# Substitutions in a nanobody against 5-carboxymethyl-2-hydroxymuconate delta-isomerase

The target is 5-carboxymethyl-2-hydroxymuconate delta-isomerase from Pseudomonadota, a bacterial enzyme involved in breaking down aromatic compounds.

Target sequence: MPHFIVEATENLREDVDWQPLFSQVHDYLASTGIFPLGGIRSRVHWVDVYRMADGKEDDAFVHITLKIGAGRCADSLKPVGEQVFRILTDFFTPLFEKRYFALSFEIAELHPTLNFKKNNVHLRFKK

The binder is a 113-residue nanobody (VHH), which starts as: QVQLQESGGGLVQPGGSLRLSCAASGTTVSDSIMGWYRQAPGKERELVASIVWNGRKFYAESVEGRFTISRDNVKNTLYLQMNSLKPEDTAMYYCRDIEDDSWGQGTQVTVSS

Backbone model:
């Protein structure tokens, strides 16, 4: 049940076509055999109040959290994190070429027991 | 019932090549997410390569540039072309229908001088 959560500075609103990124990330995550496709959800939270560095330039950032169910070992998650970050760096290469920009990514765990869910989207992929 | 049968493993010298095949029934390889896994002695099973229904492919870093996953939709068969083989590639190789969570029996690949 991964949540792919993007925080992006508002000055990027017209610069990024997010659906191709989401498509590639969803395909990769499903292909790991760890994350059923029907549970993967992506979104952008636009940040309209922010400051970078000394506040003097039109700098931008994207911070991404992949939030997943608890209990997986770091050895199995490290390749996932590295591949997702590679997808991100490739996707955002044009932005790095034209502006000052900061990209960061982390994997976070949902609470191991206080995690409640009901999702019938899984039925679309049941064989 | 999904059934997967691997073949094409064997003994090969370092730098050599092998092509693994996975014949599938009870599933259509182009309608699912298919993958190749390997397990070396004393290690956990690891994903080596995968192909999604839309043809997009993903590879473990250790094999990128050397291995190629592909499929033949007419024969309903998944392939793994393994080039520039190294002793570290020695493992039992498994085909998996990732969406159905079905596994083949495996084919041994041994890379040694």
């Amino acid at each position: 049940m991964p949540h792919f959560i993007v925080e992006a500075t508002e000055n990027l609103r017209e610069d990024v076509d997010w659906q191709p990124l989401f498509s590639q990330v969803h395909d990769y995550l499903a292909s790991t055999g760890i994350f059923p496709l029907g549970g993967i959800r992506s979104r952008v939270h636009w940040v309209d109040v922010y400051r970078m560095a000394d506040g003097k330039e039109d700098d931008a950032f994207v911070h991404i959290t992949l939030k997943i169910g608890a209990g997986r070992c770091a050895d199995s998650l490290k390749p996932v994190g590295e591949q997702v970050f590679r997808i991100l760096t490739d996707f955002f290469t044009p932005l790095f070429e034209k502006r000052y920009f900061a990209l960061s990514f982390e994997i976070a765990e949902l609470h191991p027991t206080l995690n409640f869910k009901k999702n019938n989207v899984h039925l679309r992929f049941k064989k | 019932q999904v059934q997967l049968q691997e073949s094409g493993g064997g003994l090969v010298q370092p730098g050599g090549s092998l092509r693994l095949s996975c014949a599938a029934s009870g599933t259509t390889v182009s309608d699912s997410i298919m993958g190749w896994y390997r397990q070396a002695p004393g290690k956990e099973r690891e994903l080596v390569a995968s192909i999604v229904w839309n043809g997009r492919k993903f590879y473990a870093e250790s094999v990128e540039g050397r291995f190629t996953i592909s499929r033949d939709n007419v024969k309903n068969t998944l392939y793994l072309q393994m080039n520039s083989l190294k002793p570290e590639d020695t493992a039992m190789y498994y085909c998996r229908d990732i969406e159905d969570d079905s596994w083949g029996q495996g084919t041994q690949v041994t890379v040694s001088s």

The site is mostly helical. It includes target S23, Q24, D27, Y28, A30, S31 and T32 along one stretch, E82, Q83, R86 and I87 along another, and the loop residues G33 and K127. Numbering is sequential along each chain and follows no antibody scheme.

All structures and outcomes here are computed rather than measured, with each effect drawn from a comparison of predicted interfaces. Each round alters the working design, meaning the best one so far.

## Round 1: W53S

Binder W53, in CDR2, rests against target L37. Predicted affinity for the target improves after W53S, and the substitution enters the working design.

Serine makes no lasting contact with the target, so the contacts do not explain the gain. One possibility is that accommodating the bulky indole costs more than its packing returns.

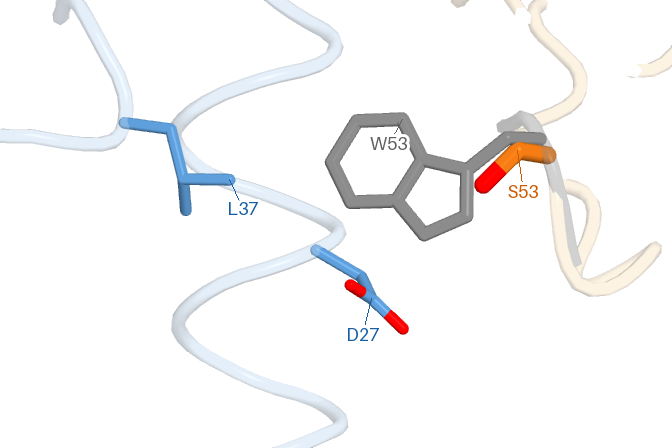
W53S near target D27 and L37, with the old side chain in gray, the new one in orange and target residues in blue. These views use one predicted model apiece and draw its polar contacts as dashes; a bond that most other predictions lack is treated as absent in the text.

## Round 2: V52I

Binder V52, in CDR2, lies against target D27. The V52I change decreases the modelled affinity, so valine stays.

Isoleucine reaches target Q24 as well as D27, and the nanobody shifts. Binder I33 trades target A30 and S31 for D27, and binder N54 loses its hydrogen bond to D27. New hydrogen bonds join binder Y37 to the backbone of target S31, and the backbone of binder S53 to target D27. The extra carbon seems to force a less favorable arrangement.

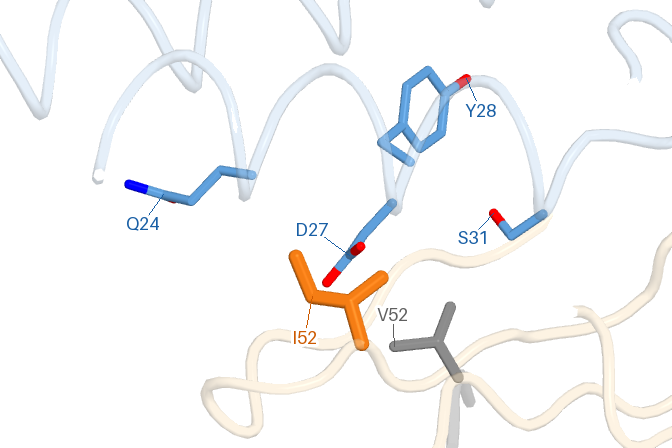
V52I beside target Q24, D27, Y28 and S31.

## Round 3: F58W and E99Q

Binder F58, in CDR2, lies across target D27, Y28 and S31, while E99, in CDR3, now only grazes target K127. For this variant, the predicted strength of binding shrinks, and neither substitution is kept.

Tryptophan retains the old ring's partners and adds target Q83. Binder Q99 meets target F125, binder D100 meets target K127, and binder E61 is no longer near the like charge of target E82. These apparently helpful changes do not account for the loss, which could come from either substitution.

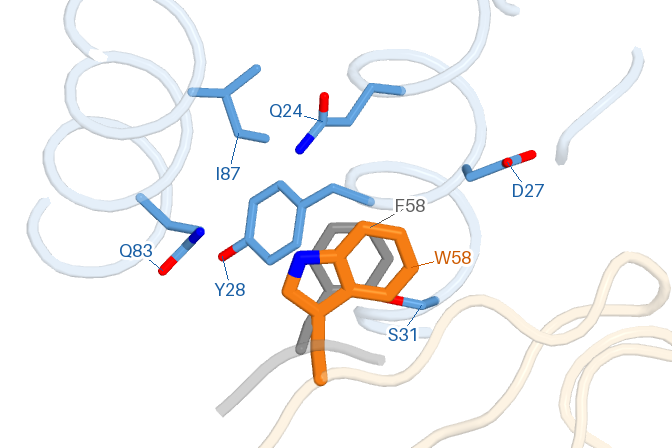
F58W among target Q24, D27, Y28, S31, Q83 and I87.

## Round 4: F58L and E99W

Leucine replaces the binder's F58 ring over target D27, Y28 and S31, and tryptophan replaces binder E99 near target K127. Computed affinity is sharply reduced, and both are dropped.

The variant cannot be placed reliably on the target, so there are no new contacts to read. Losing a flat aromatic face, adding bulk to CDR3, or both could be responsible.

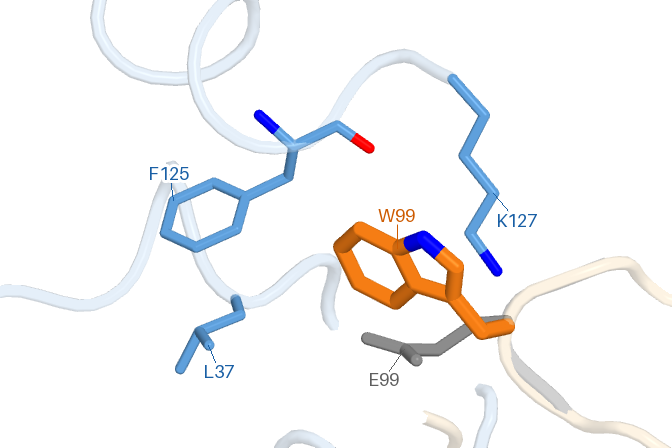
E99W overlaid on the earlier design's pose, near target L37, F125 and K127.

## Round 5: V52H

Histidine brings a polar ring to where binder V52 touches target D27. The change greatly decreases the predicted affinity and is discarded.

No dependable binding arrangement emerges. Taken with V52I, this suggests that the space against the helix suits valine and has little room for anything larger.

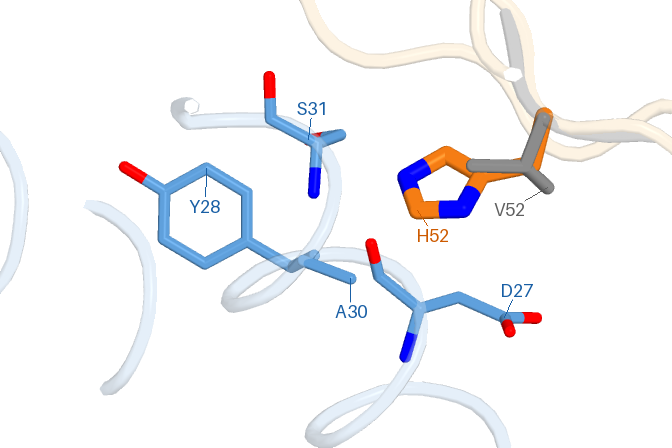
V52H overlaid on the earlier design's pose, with target D27, Y28, A30 and S31.

## Round 6: R96Y

Binder R96, at the base of CDR3, makes only glancing contact with target G33. For the R96Y variant, the expected strength of binding shrinks, so arginine remains.

Tyrosine finds no stable partner on the target. Binder F58 exchanges target S31 for Q24, and binder I98 settles against target S31. The effect may be indirect, since the old contact seems too faint to explain it.

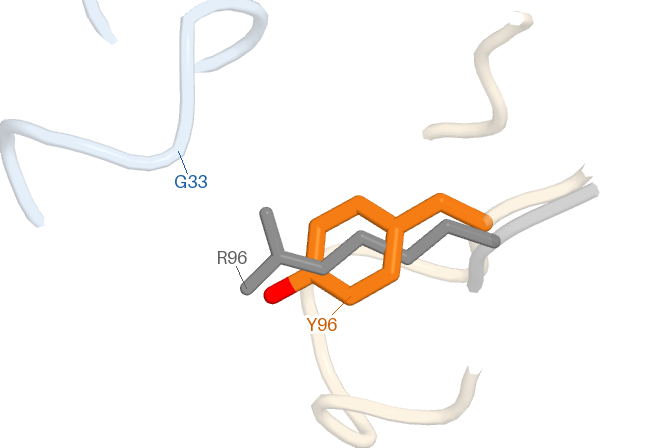
R96Y near target G33.

## Round 7: R56Y and F58Y

Binder R56, in CDR2, hydrogen-bonds to the side chain and backbone of target S23, lies along Q24 and D27, and forms a salt bridge with D27. Binder F58 covers target D27, Y28 and S31. With tyrosine at both positions, modelled affinity is greatly reduced, and the working design stands.

The complex is too uncertain to interpret. Tyrosine cannot reproduce arginine's charge pairing, a plausible cost, but this round cannot separate the substitutions.

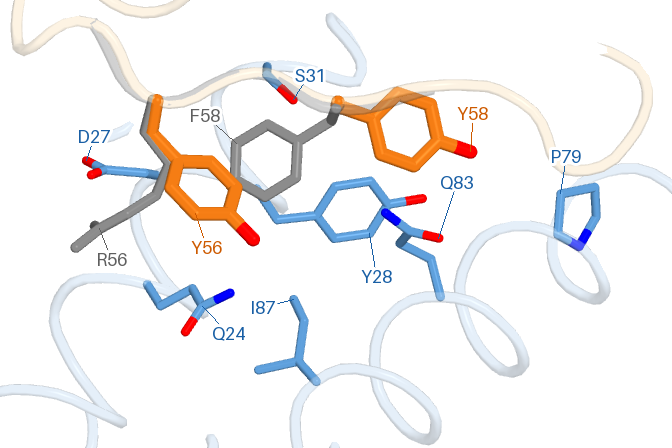
R56Y and F58Y overlaid on the earlier design's pose, with target residues including Q24, D27, Y28 and Q83.

## Round 8: R56T

This time binder R56, the partner of target S23, Q24 and D27, changes alone. R56T steeply decreases the predicted affinity and is not kept.

The nanobody has no well-defined placement. Threonine can form hydrogen bonds, but it is short and neutral, so arginine's reach, its positive charge, or both probably matter.

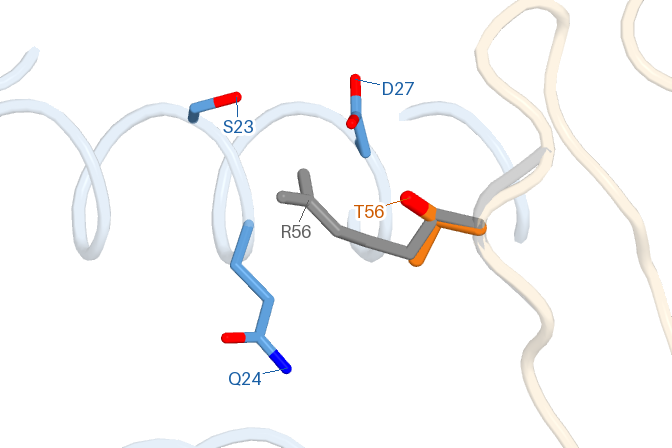
R56T overlaid on the earlier design's pose, beside target S23, Q24 and D27.

## Round 9: S50P

Binder S50, at the start of CDR2, hydrogen-bonds to target S31. For the S50P variant, the computed strength of binding grows, and proline joins S53 in the working design.

Proline presses against target S31, while binder F58 gives up S31 and picks up target Q24. That same exchange accompanies the loss with R96Y, so it is no sure sign of improvement. Proline may fill the space better or stiffen the backbone, and the old hydrogen bond may be worth little more than one to water.

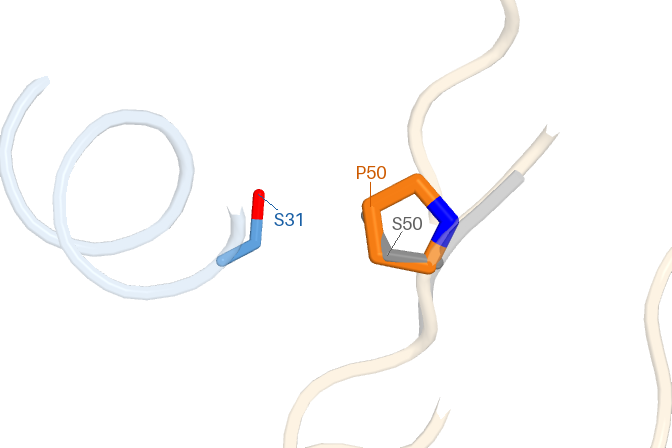
S50P next to target S31.

## Round 10: R56V and Y59Q

Valine replaces binder R56, with its links to target S23, Q24 and D27. Glutamine replaces binder Y59, a CDR2 residue that brushes target Q83 and R86. Predicted affinity is much reduced, and the pair is set aside.

No trustworthy complex results. Removing the salt bridge and hydrogen bonds is a likely cause, given R56T, although Y59Q may contribute.

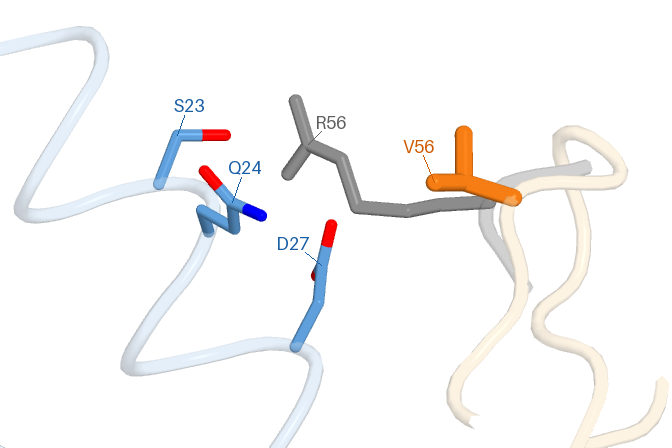
R56V overlaid on the earlier design's pose, with target S23, Q24 and D27.

## Round 11: F58M

Binder F58 now sits against target Q24, D27 and Y28. The F58M change strongly decreases the expected affinity, so phenylalanine stays.

The model cannot settle on a binding geometry. Methionine is hydrophobic but flexible, which suggests that this surface needs the shape of a rigid, flat ring as well as nonpolar character.

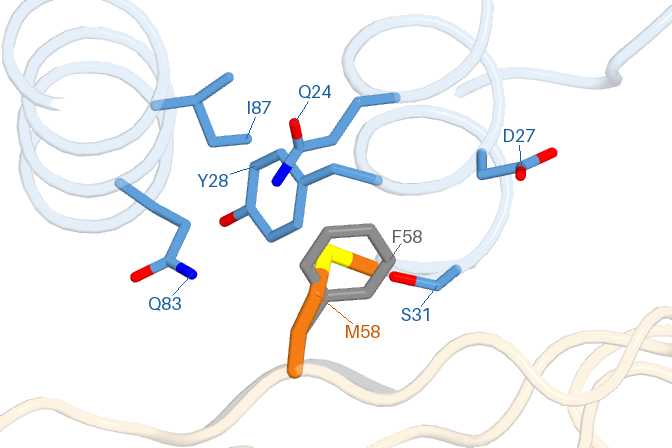
F58M overlaid on the earlier design's pose, with target residues including Q24, D27 and Y28.

## Round 12: D31N and F58R

Binder D31, in CDR1, lightly touches target K127, and binder F58 rests on target Q24, D27 and Y28. With D31N and F58R together, the modelled strength of binding shrinks drastically, and neither goes forward.

The new contacts cannot be assigned. Putting a charge in place of the phenyl ring is plausibly costly, but the share due to D31N is unknown.

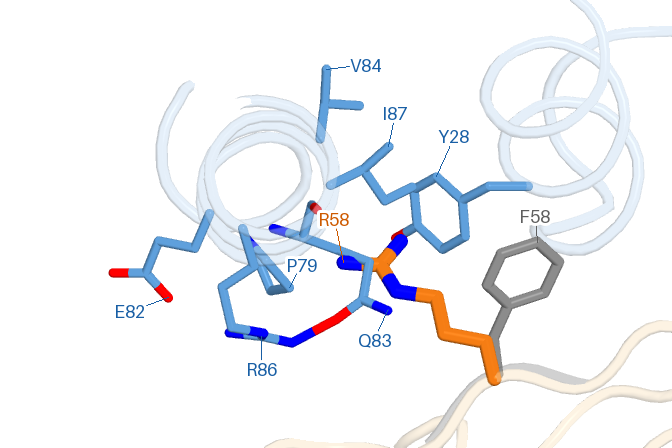
F58R overlaid on the earlier design's pose, with target residues including Y28, E82, Q83 and R86.

## Round 13: N54A

Binder N54, in CDR2, hydrogen-bonds to target D27. Predicted affinity after N54A is about unchanged, and the working design keeps asparagine.

Alanine has no persistent target contact, so the lost bond appears to contribute little, perhaps because water can replace it while binder R56 still pairs with target D27.

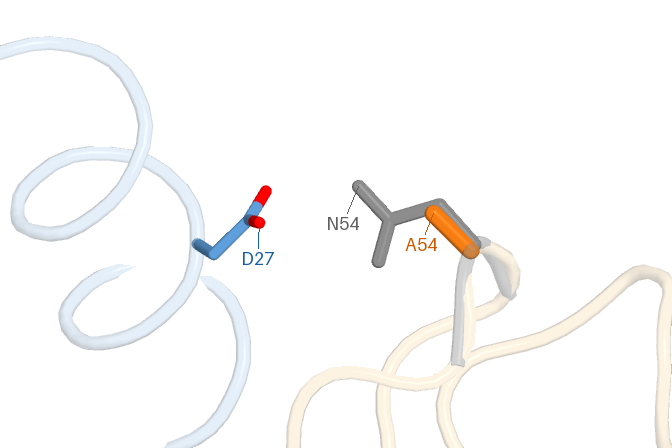
N54A near target D27.

## Round 14: R96S

Serine shortens binder R96, which just skims target G33. The change greatly decreases the computed affinity and is rejected.

The variant lacks a reliable docking position, a result that so slight a contact does not explain. Since tyrosine also fares worse here, arginine may support the shape of CDR3 or supply a useful charge.

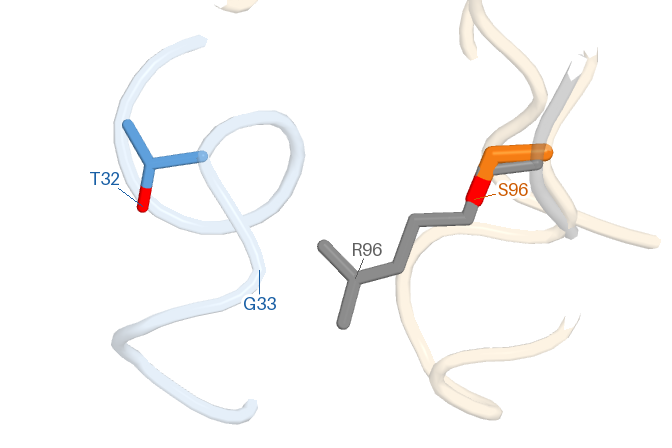
R96S overlaid on the earlier design's pose, near target T32 and G33.

## Round 15: F58V and R96H

Valine replaces binder F58 against target Q24, D27 and Y28, and histidine replaces binder R96 beside target G33. The predicted strength of binding shrinks severely, leaving the working design as it is.

No credible interface is available to inspect. Both positions have proved sensitive when changed alone, so either substitution could be enough.

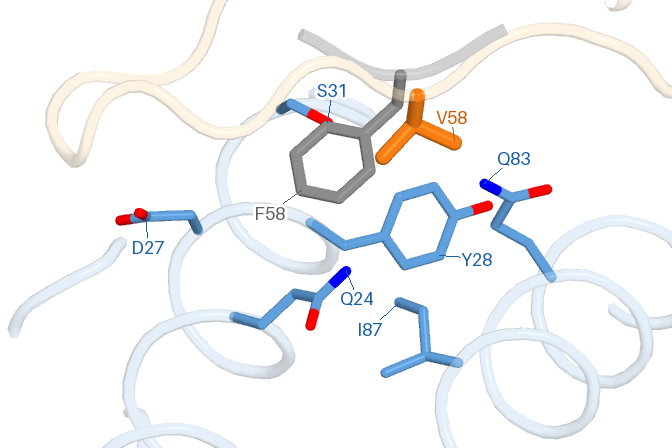
F58V overlaid on the earlier design's pose, with target residues including Q24, D27 and Y28.

## Round 16: N54H and I98V

Binder N54 hydrogen-bonds to target D27, while binder I98, in CDR3, grazes target A30, S31 and G33. Modelled affinity improves after N54H and I98V, and both are carried forward.

Histidine keeps the hydrogen bond and also leans against target D27. Valine keeps the same faint contacts as isoleucine. Because alanine is tolerated at position 54, any benefit from histidine more likely comes from added packing than from the bond. A smaller residue at 98 might also fit better, and neither substitution can be credited alone.

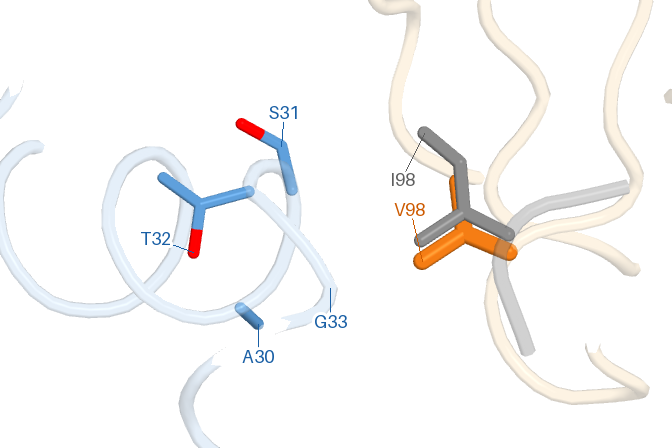
I98V near target A30, S31, T32 and G33.

## Round 17: F58Y

Tyrosine adds a hydroxyl to the binder's F58 ring, which contacts target Q24, D27 and Y28. The change sharply decreases the predicted affinity, so phenylalanine is retained.

The binding arrangement becomes uncertain, this time with binder R56 intact. The hydroxyl may crowd the target or become buried without a hydrogen-bond partner.

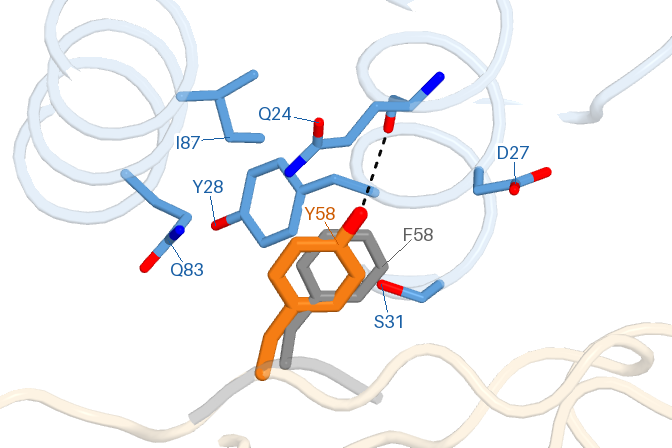
F58Y among target Q24, D27, Y28, S31, Q83 and I87.

## The design with S50P, W53S, N54H and I98V

The best design comes from round 16. It is predicted to bind far better than the starting nanobody, and its interface is modelled with confidence.

Final sequence: QVQLQESGGGLVQPGGSLRLSCAASGTTVSDSIMGWYRQAPGKERELVAPIVSHGRKFYAESVEGRFTISRDNVKNTLYLQMNSLKPEDTAMYYCRDVEDDSWGQGTQVTVSS

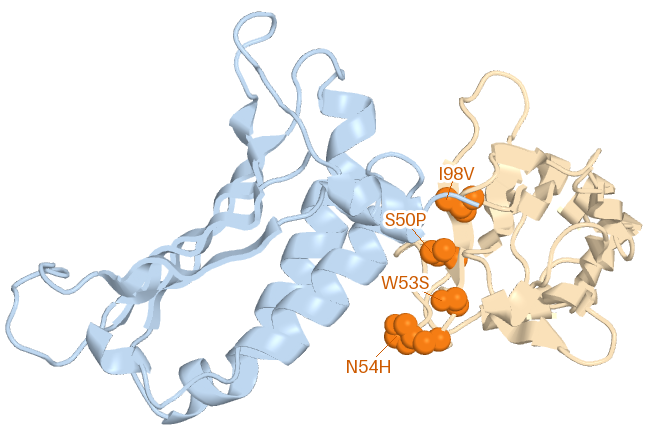
The whole final complex, with the target in pale blue, the binder in pale orange and side chains that differ from the start as orange spheres.

## What this target wants from a binder

The predictions favor a CDR2 fitted closely to the target helix around D27. They call for arginine at binder position 56, long and positive enough to engage target S23 and D27, and phenylalanine at 58, lying on target Q24, D27 and Y28. Around these, they prefer a compact valine at 52, proline at 50 against target S31, and serine over tryptophan at 53. Histidine at 54 and valine at 98 are favored as a pair.

Other modelled contacts remain untested by substitution. Binder I33 rests on target A30 and S31, binder S32 hydrogen-bonds to target K127, and binder E61 forms a salt bridge with target R86 while sitting near the like charge of target E82.

The predictions argue against enlarging binder V52, removing R56, or replacing F58, even with a close relative such as tyrosine. They also favor keeping binder R96, although it hardly touches the target. At this site, a close fit appears to matter more than extra contacts.